User: The target is a VOC family protein from an unclassified Haladaptatus, possibly just one domain of it: MIERLAFVTVYVEDQDDALDFYTNTLGFVPREDTEVAPGVRWVTVTPWAQTEVAIALEKPHDEFHGPETAARMRAQIGNATPWAYVVHDCRGTIEQLAEGNVTIRQQPAERLFGLEAVIEDLYGNPLVLVEPDEDEAE

The starting binder is a nanobody, numbered sequentially along its chain: QVQLQESGGGLVQAGGSLRLSCAASGYSLSKLGMGWYRQAPGKEREFVAAISLLGIPGYADSVKGRFTISRDNAKNTVYLQMNSLKPEDTAVYYCAANDGRENREMYWGQGTQVTVSS

This is the structural model for those sequences.
């Protein structure tokens, strides 16, 4: 029986560049950075508040993953499935990210559940930012 | 190597306020994500607040609206303004920092005690 989600993967070209962007620009926390084979690193980040589900910043390696699998992984760089992340203040967050030269794919827009925006990471992978509507009194 | 020193802890009555400071040395704060965690006796360390390099704050639900994190890169210091304090805020508060490019683990301060009496 499946019990829980352990991590999701974002494929990257350079794990140091990706780690810098995800932590220093987006505000994630570095968790793991372990060499699991010669030249192959397992690199993860999480939000500050959530440690049970990590984002793995995974670099494709021909010898480790096999050439065909590594090619499919590289094809996903910039084309990842968007994950949704809760933010405290969507409009303020987008303003600061834009000043930090982060590409804003969708400005904050009202949805049934609250505010939603979409940004891109350093490779063009989308991230959905959500501020839940907790003021339901009208 | 980054060194973090917390200050501003102490004893305060419920409903009161404290301001915690975290001074960083050995590295520029402008290159670090900064945050605060706390640990009450017999409990796991829990997230309180963080602020990104771009000045974007985030808060645990239990402190939203009461606590404010800020950073002053010129002074190499991060602040946690804690208002409307409750007895359940009693804990050791730890400053934390990360350098997403070079460090696999977070840097931690030694902690400062905050005690909120009823």
């Amino acid at each position: 029986m499946i019990e829980r989600l352990a991590f999701v993967t974002v494929y990257v070209e350079d794990q140091d560049d990706a780690l810098d962007f995800y932590t220093n620009t987006l505000g994630f926390v570095p968790r793991e950075d372990t060499e699991v084979a010669p030249g192959v690193r397992w690199v993860t980040v999480t939000p500050w508040a959530q440690t049970e589900v990590a984002i793995a910043l995974e670099k494709p390696h021909d010898e480790f993953h096999g050439p065909e699998t590594a090619a499919r992984m590289r094809a996903q760089i910039g084309n990842a499935t968007p994950w949704a992340y809760v933010v405290h203040d969507c409009r303020g967050t987008i303003e600061q990210l834009a000043e930090g030269n982060v590409t804003i794919r969708q400005q904050p827009a009202e949805r049934l559940f609250g505010l939603e925006a979409v940004i891109e990471d350093l490779y063009g992978n989308p991230l959905v930012l959500v501020e839940p509507d907790e003021d339901e009194a009208e | 190597q980054v060194q973090l020193q917390e200050s501003g802890g102490g004893l305060v009555q419920a409903g009161g306020s404290l301001r915690l400071s975290c001074a960083a040395s050995g590295y520029s704060l402008s290159k670090l994500g900064m945050g605060w965690y706390r640990q009450a006796p017999g409990k796991e360390r829990e997230f309180v607040a963080a602020i990104s390099l771009l000045g974007i704050p985030g808060y645990a639900d239990s402190v939203k609206g009461r606590f404010t994190i800020s950073r002053d890169n010129a002074k190499n210091t991060v602040y946690l303004q804690m208002n409307s304090l409750k007895p359940e805020d009693t804990a050791v508060y730890y400053c934390a920092a990360n350098d997403g490019r070079e460090n696999r683990e977070m840097y931690w301060g030694q902690g400062t005690q905050v005690t909120v009496s009823s």

How does it sit?

Model: The structures and binding outcomes here are all computed predictions, not measurements. The binder's Tyr37, Phe47, Ala50 and Met106 surround Trp48 in a target loop. CDR2 lies against the target's helical Asn24, Thr93, Gln96 and Leu97 and its loop residue His88. CDR3 reaches a target strand at Val29, Pro30 and Asp33. This design is our first reference, the best so far.

User: Binder Glu102, in CDR3, has no steady target contact. Does isoleucine in its place leave the target bound more firmly?

Model: No, less firmly, by prediction. The variant has no reliable pose, and with no contact to lose, the cause is unclear.

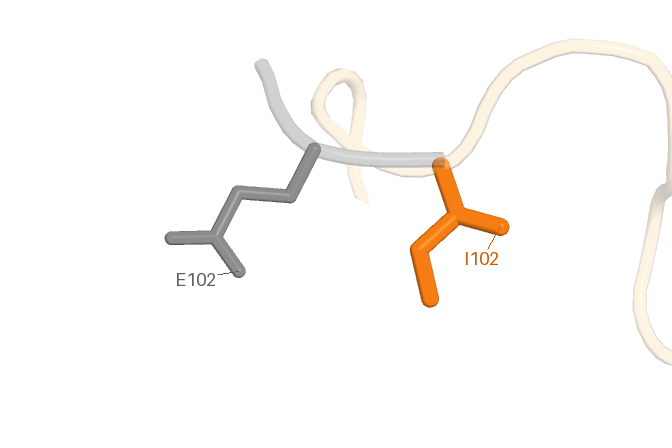
Isoleucine in place of Glu102, with no target residue near enough to draw; close-ups show old side chains gray, new ones orange and target residues blue. The close-ups each come from a single predicted structure, whose polar contacts are dashed; only those that persist from model to model count as bonds in the text.

User: What does phenylalanine in place of Ala96 do to binding? That CDR3 alanine grazes target Trp48.

Model: It greatly weakens predicted binding, and no dependable pose emerges. There may be too little room for another ring beside the tryptophan.

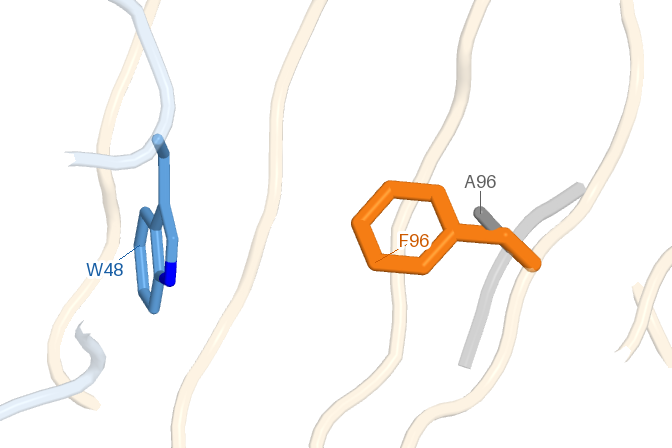
Phenylalanine in place of Ala96, with target Trp48.

User: In CDR2, Ser52 brushes target Gly27 and Leu53 rests against target Asn24. Would phenylalanine in place of Ser52 plus alanine in place of Leu53 hurt binding?

Model: Yes, they're predicted to hurt badly, leaving the pose uncertain. The ring may crowd the target, or alanine may give up useful contact; the pair can't be separated.

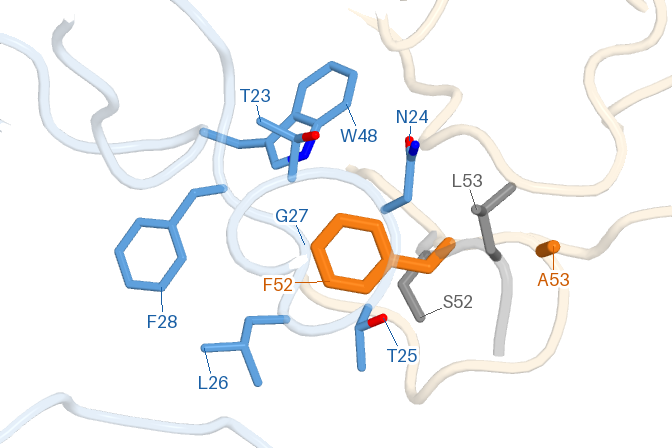
Phenylalanine at 52 and alanine at 53, laid onto the reference pose, with target residues 23 to 28 and Trp48.

User: I'm tempted to skip valine in place of Gly35, a CDR1 residue just touching target Trp48. Would I miss a better binder?

Model: No, drop it; predicted binding declines steeply, with no convincing pose. Having no side chain, glycine probably leaves space for the tryptophan that branched valine would fill.

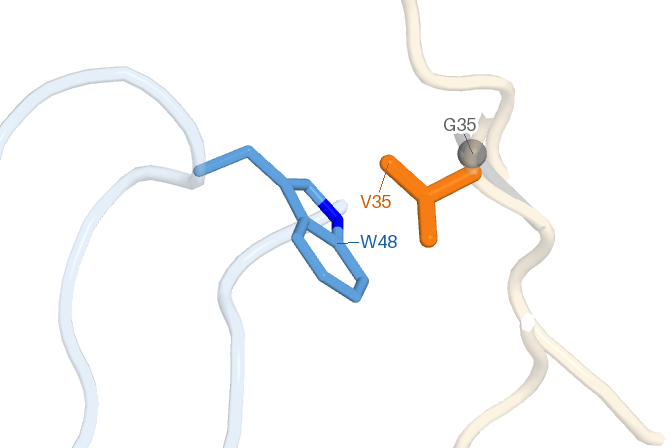
Valine in place of Gly35, with target Trp48.

User: Rank glutamine in place of Gly100 against the reference. This CDR3 glycine skims target Leu19, Asp20, Thr23, Asn24 and Pro30.

Model: The reference is predicted to bind far more strongly, and the variant can't be placed reliably. The loop may run too close to the target helix to accommodate a side chain.

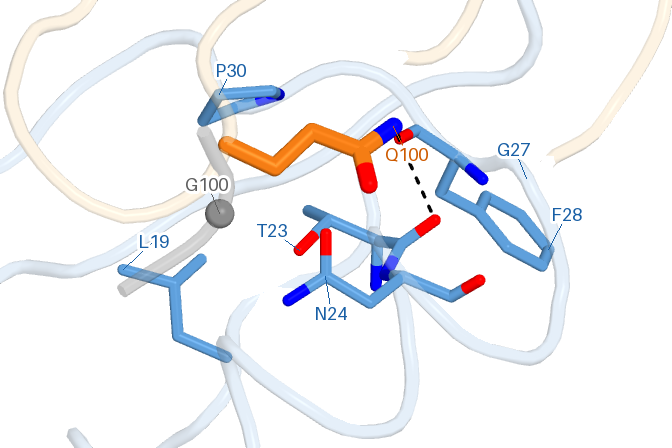
Glutamine in place of Gly100, with target Leu19, Thr23, Asn24 and Pro30.

User: In CDR2, Ala50 sits against target Trp48 and Leu53 against target Asn24. Is binding likely to be reinforced by serine in place of Ala50 and lysine in place of Leu53?

Model: No, it's expected to be severely undermined, and the pose is unresolved. A hydroxyl may suit the tryptophan's surroundings poorly, though lysine could also be responsible.

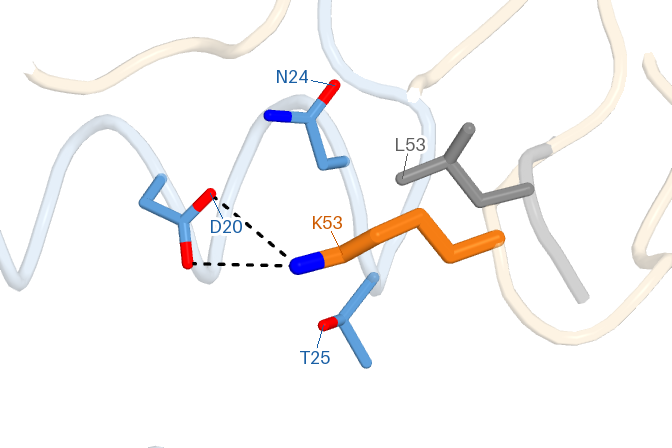
Lysine in place of Leu53, with target Asp20, Asn24 and Thr25.

User: Take arginine in place of Leu53, leucine in place of Pro57, asparagine in place of Asp99 and isoleucine in place of Glu102. Leu53 meets target Asn24, Pro57 in CDR2 grazes target His88, and the two CDR3 acids lack steady contacts. Is the target held more firmly?

Model: Yes, more firmly in the prediction, so this becomes the reference. Arg53 hydrogen-bonds to the backbone of target Asn24, and Asn99 also bonds to that residue. The backbone of binder Gly100 gains bonds to target Thr23 and Asn24, while binder Lys64 reaches His88. Leu57 only grazes His88, and Ile102 has no steady partner. The polar network plausibly helps, as might shedding negative charge near an acidic target, but no single mutation can take the credit. Isoleucine at 102, unfavorable alone, is carried along.

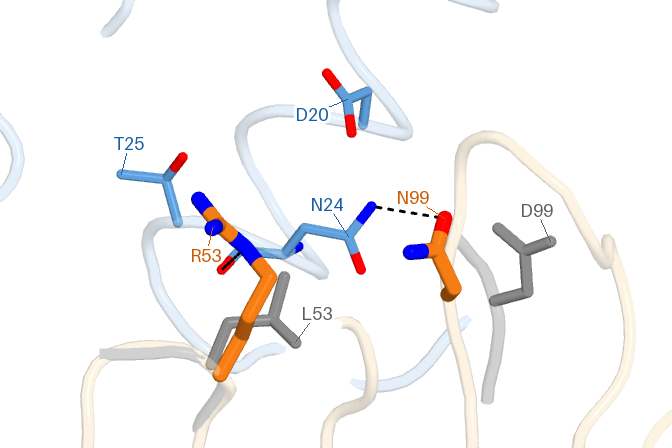
Arginine at 53 and asparagine at 99, with target Asp20, Asn24 and Thr25.

User: What does tyrosine in place of Leu57 do? The leucine only brushes target His88.

Model: It sharply weakens predicted binding, leaving no trustworthy pose. The large ring may fit poorly here, though so light a contact explains little.

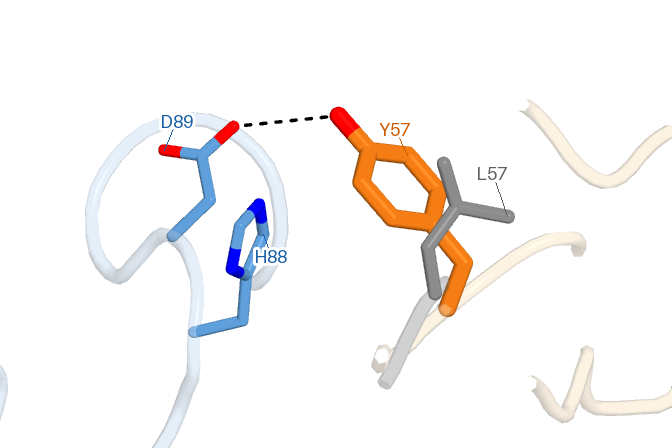
Tyrosine in place of Leu57, with target His88 and Asp89.

User: Would asparagine in place of Gly33 hurt? That CDR1 glycine has no steady hold on the target.

Model: No, it's predicted to help, and this variant is the new reference. Asn33 hydrogen-bonds to the backbone of target Thr23. Its short amide probably reaches a polar partner that glycine couldn't.

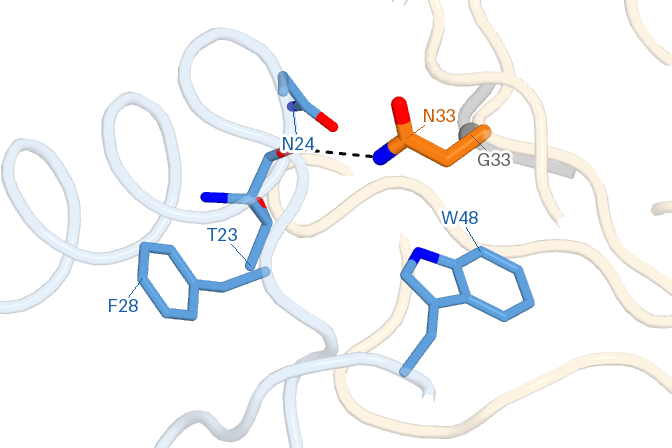
Asparagine in place of Gly33, with target Thr23, Asn24, Phe28 and Trp48.

User: I'm tempted to skip histidine in place of Asn98 with proline in place of Arg104, both in CDR3. Asn98 touches target Pro30, while Arg104 touches target Leu19 and forms a salt bridge with Asp33. Would I miss a better binder?

Model: Yes, keep it; predicted binding improves, making it the reference. His98 hydrogen-bonds to the backbone of target Phe28 and nestles against Val29, Pro30 and Trp48. Pro104 has no steady contact, so that salt bridge goes, but binder Ile102 now meets target Leu19. Binder Arg53 and Asn99 rearrange their bonds to Asn24, and Asn33 loses its bond to Thr23. Histidine's ring may fill the site better while proline reshapes the loop, but neither is tested alone.

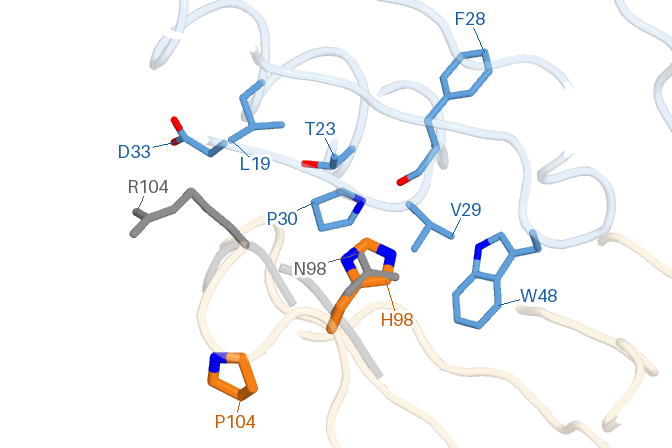
Histidine at 98 and proline at 104, with target Leu19, Phe28, Val29, Pro30, Asp33 and Trp48.

User: Which binds more strongly, the reference or alanine in place of Gly100? The glycine now skims target Leu19, Thr23, Asn24 and Pro30.

Model: The reference, by prediction. Ala100 presses against Leu19 and Pro30, and binder Arg101 reaches target Asp20. However, binder Ile102 loses Leu19, and the bonds to Asn24 rearrange. Even a methyl group seems to displace the loop.

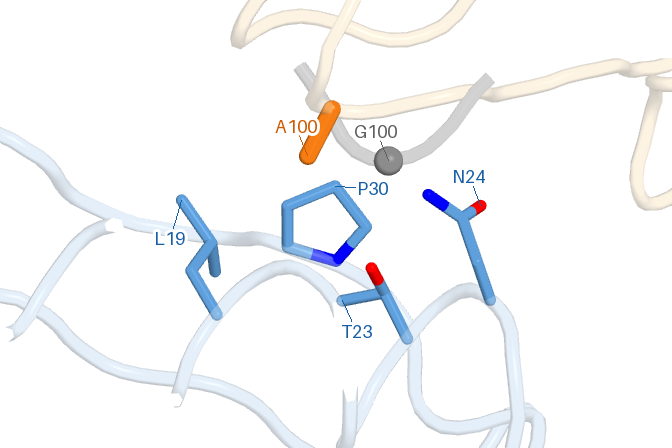
Alanine in place of Gly100, with target Leu19, Thr23, Asn24 and Pro30.

User: Consider tryptophan in place of Ser52, leucine in place of both Tyr59 and Ile102, and tryptophan in place of Glu105. Ser52 has no steady contact, Tyr59 leans on target His88, Ile102 covers target Leu19 and Pro30 through Asp33, and Glu105 forms a salt bridge with target Arg31. Is binding likely to be reinforced?

Model: No, it's predicted to be heavily undermined, with no credible pose. Glu105's charge pairing is necessarily lost, and this is another unfavorable variant with a ring at 52, but any of the mutations could contribute.

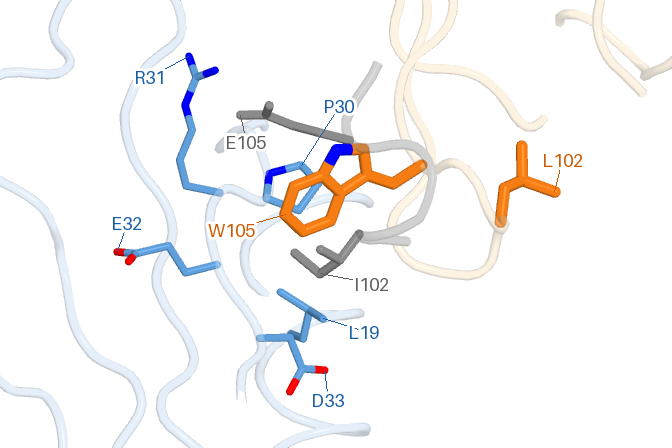
Leucine at 102 and tryptophan at 105, laid onto the reference pose, with target Leu19 and Pro30 through Asp33.

User: How about lysine in place of Gly55, leucine in place of Tyr59, glutamate in place of His98 and aspartate in place of Glu105? Gly55, in CDR2, grazes target Gln96. The others contact target His88, the Phe28 to Pro30 stretch with Trp48, and Arg31, respectively. Is the grip firmer?

Model: No, the predicted grip is much looser, and the pose is uncertain. Glutamate would put a charge among largely nonpolar neighbors, and the shorter aspartate might fall short of Arg31. The blame can't be divided.

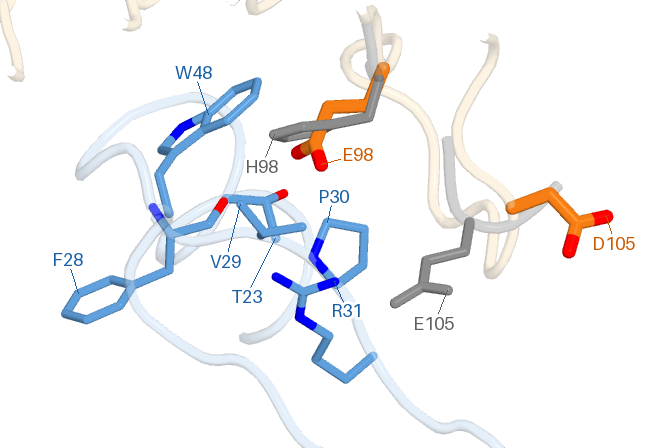
Glutamate at 98 and aspartate at 105, laid onto the reference pose, with target Phe28 through Arg31 and Trp48.

User: What does threonine in place of Leu57 do? The leucine still just grazes target His88.

Model: It weakens predicted binding. Threonine touches His88 just as lightly, so the contacts don't explain the decline.

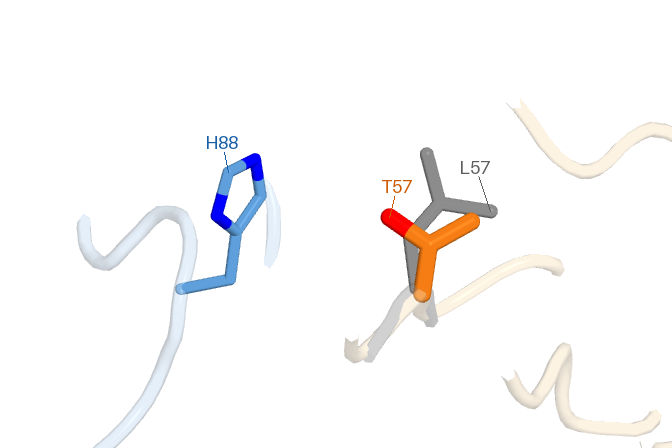
Threonine in place of Leu57, with target His88.

User: Would asparagine in place of Gly100 hurt, where the glycine brushes target Leu19, Thr23, Asn24 and Pro30?

Model: Yes, it's predicted to hurt considerably. Asn100 rests against Leu19, binder Ile102 loses that contact, binder Arg101 meets target Asp20, and the bonds to Asn24 shift as with alanine. Glutamine, alanine and asparagine together suggest that this spot needs glycine's small size or backbone freedom.

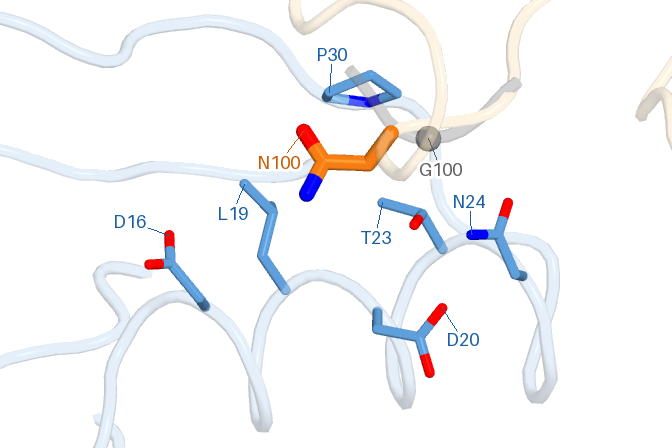
Asparagine in place of Gly100, with target Leu19, Asp20, Thr23, Asn24 and Pro30.

User: I'm tempted to skip methionine in place of His98 with leucine in place of Arg101. His98 bonds to target Phe28's backbone and touches Val29, Pro30 and Trp48, while Arg101 grazes Pro30. Would I miss a better binder?

Model: No, drop it; predicted binding falls steeply, and no reliable pose remains. Methionine can't reproduce histidine's hydrogen bonding, though losing arginine's positive charge may matter too.

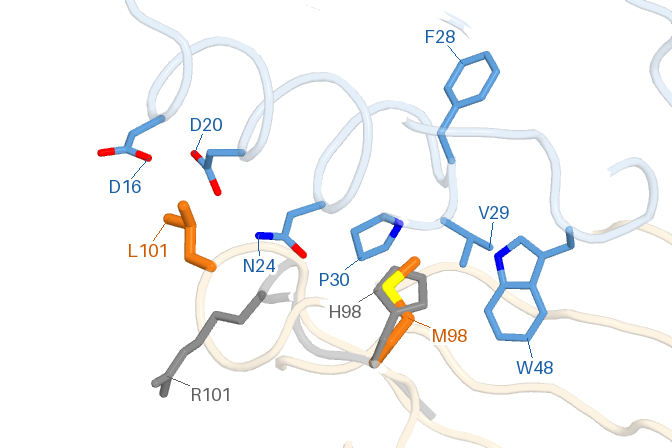
Methionine at 98 and leucine at 101, with target Asp20, Phe28, Val29, Pro30 and Trp48.

User: Which design is best overall?

Model: The reference carrying Asn33, Arg53, Leu57, His98, Asn99, Ile102 and Pro104: QVQLQESGGGLVQAGGSLRLSCAASGYSLSKLNMGWYRQAPGKEREFVAAISRLGILGYADSVKGRFTISRDNAKNTVYLQMNSLKPEDTAVYYCAAHNGRINPEMYWGQGTQVTVSS

It is predicted to bind far better than the start, with moderate confidence in the modelled interface.

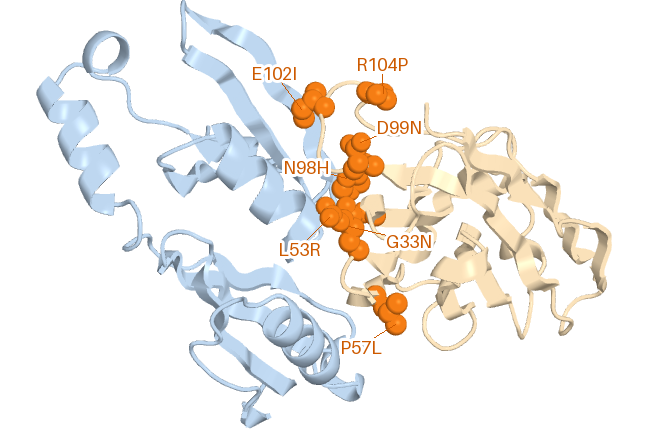
The final complex, target pale blue and binder pale orange, with side chains that differ from the start as orange spheres.

User: What does this target want from a binder?

Model: The predictions favor a snug, largely nonpolar cradle for target Trp48, formed by the binder's Tyr37, Phe47, Ala50, His98 and Met106. Tyr37 and His98 add hydrogen bonds to the target's backbone. Target Asn24 suits polar partners, supplied in the final model by Asn33, Arg53 and the backbone of Asn99.

Along the target strand, the favored design spreads nonpolar Ile102 from Pro30 to Asp33 and onto nearby Leu19, and pairs acidic Glu105 with Arg31. In CDR2, nonpolar Leu54 meets target Thr25, Ile56 covers Thr93, Gln96 and Leu97, and aromatic Tyr59 rests on His88. Several of these preferences rest on contacts or combined mutations alone, and isoleucine at 102 is favored only in company.

The predictions argue against added bulk at binder Gly35 and Ala96, against every replacement tried for Gly100, and against tyrosine or threonine in place of Leu57. More tentatively, they disfavor large rings at 52 and giving up His98, Tyr59 or Glu105.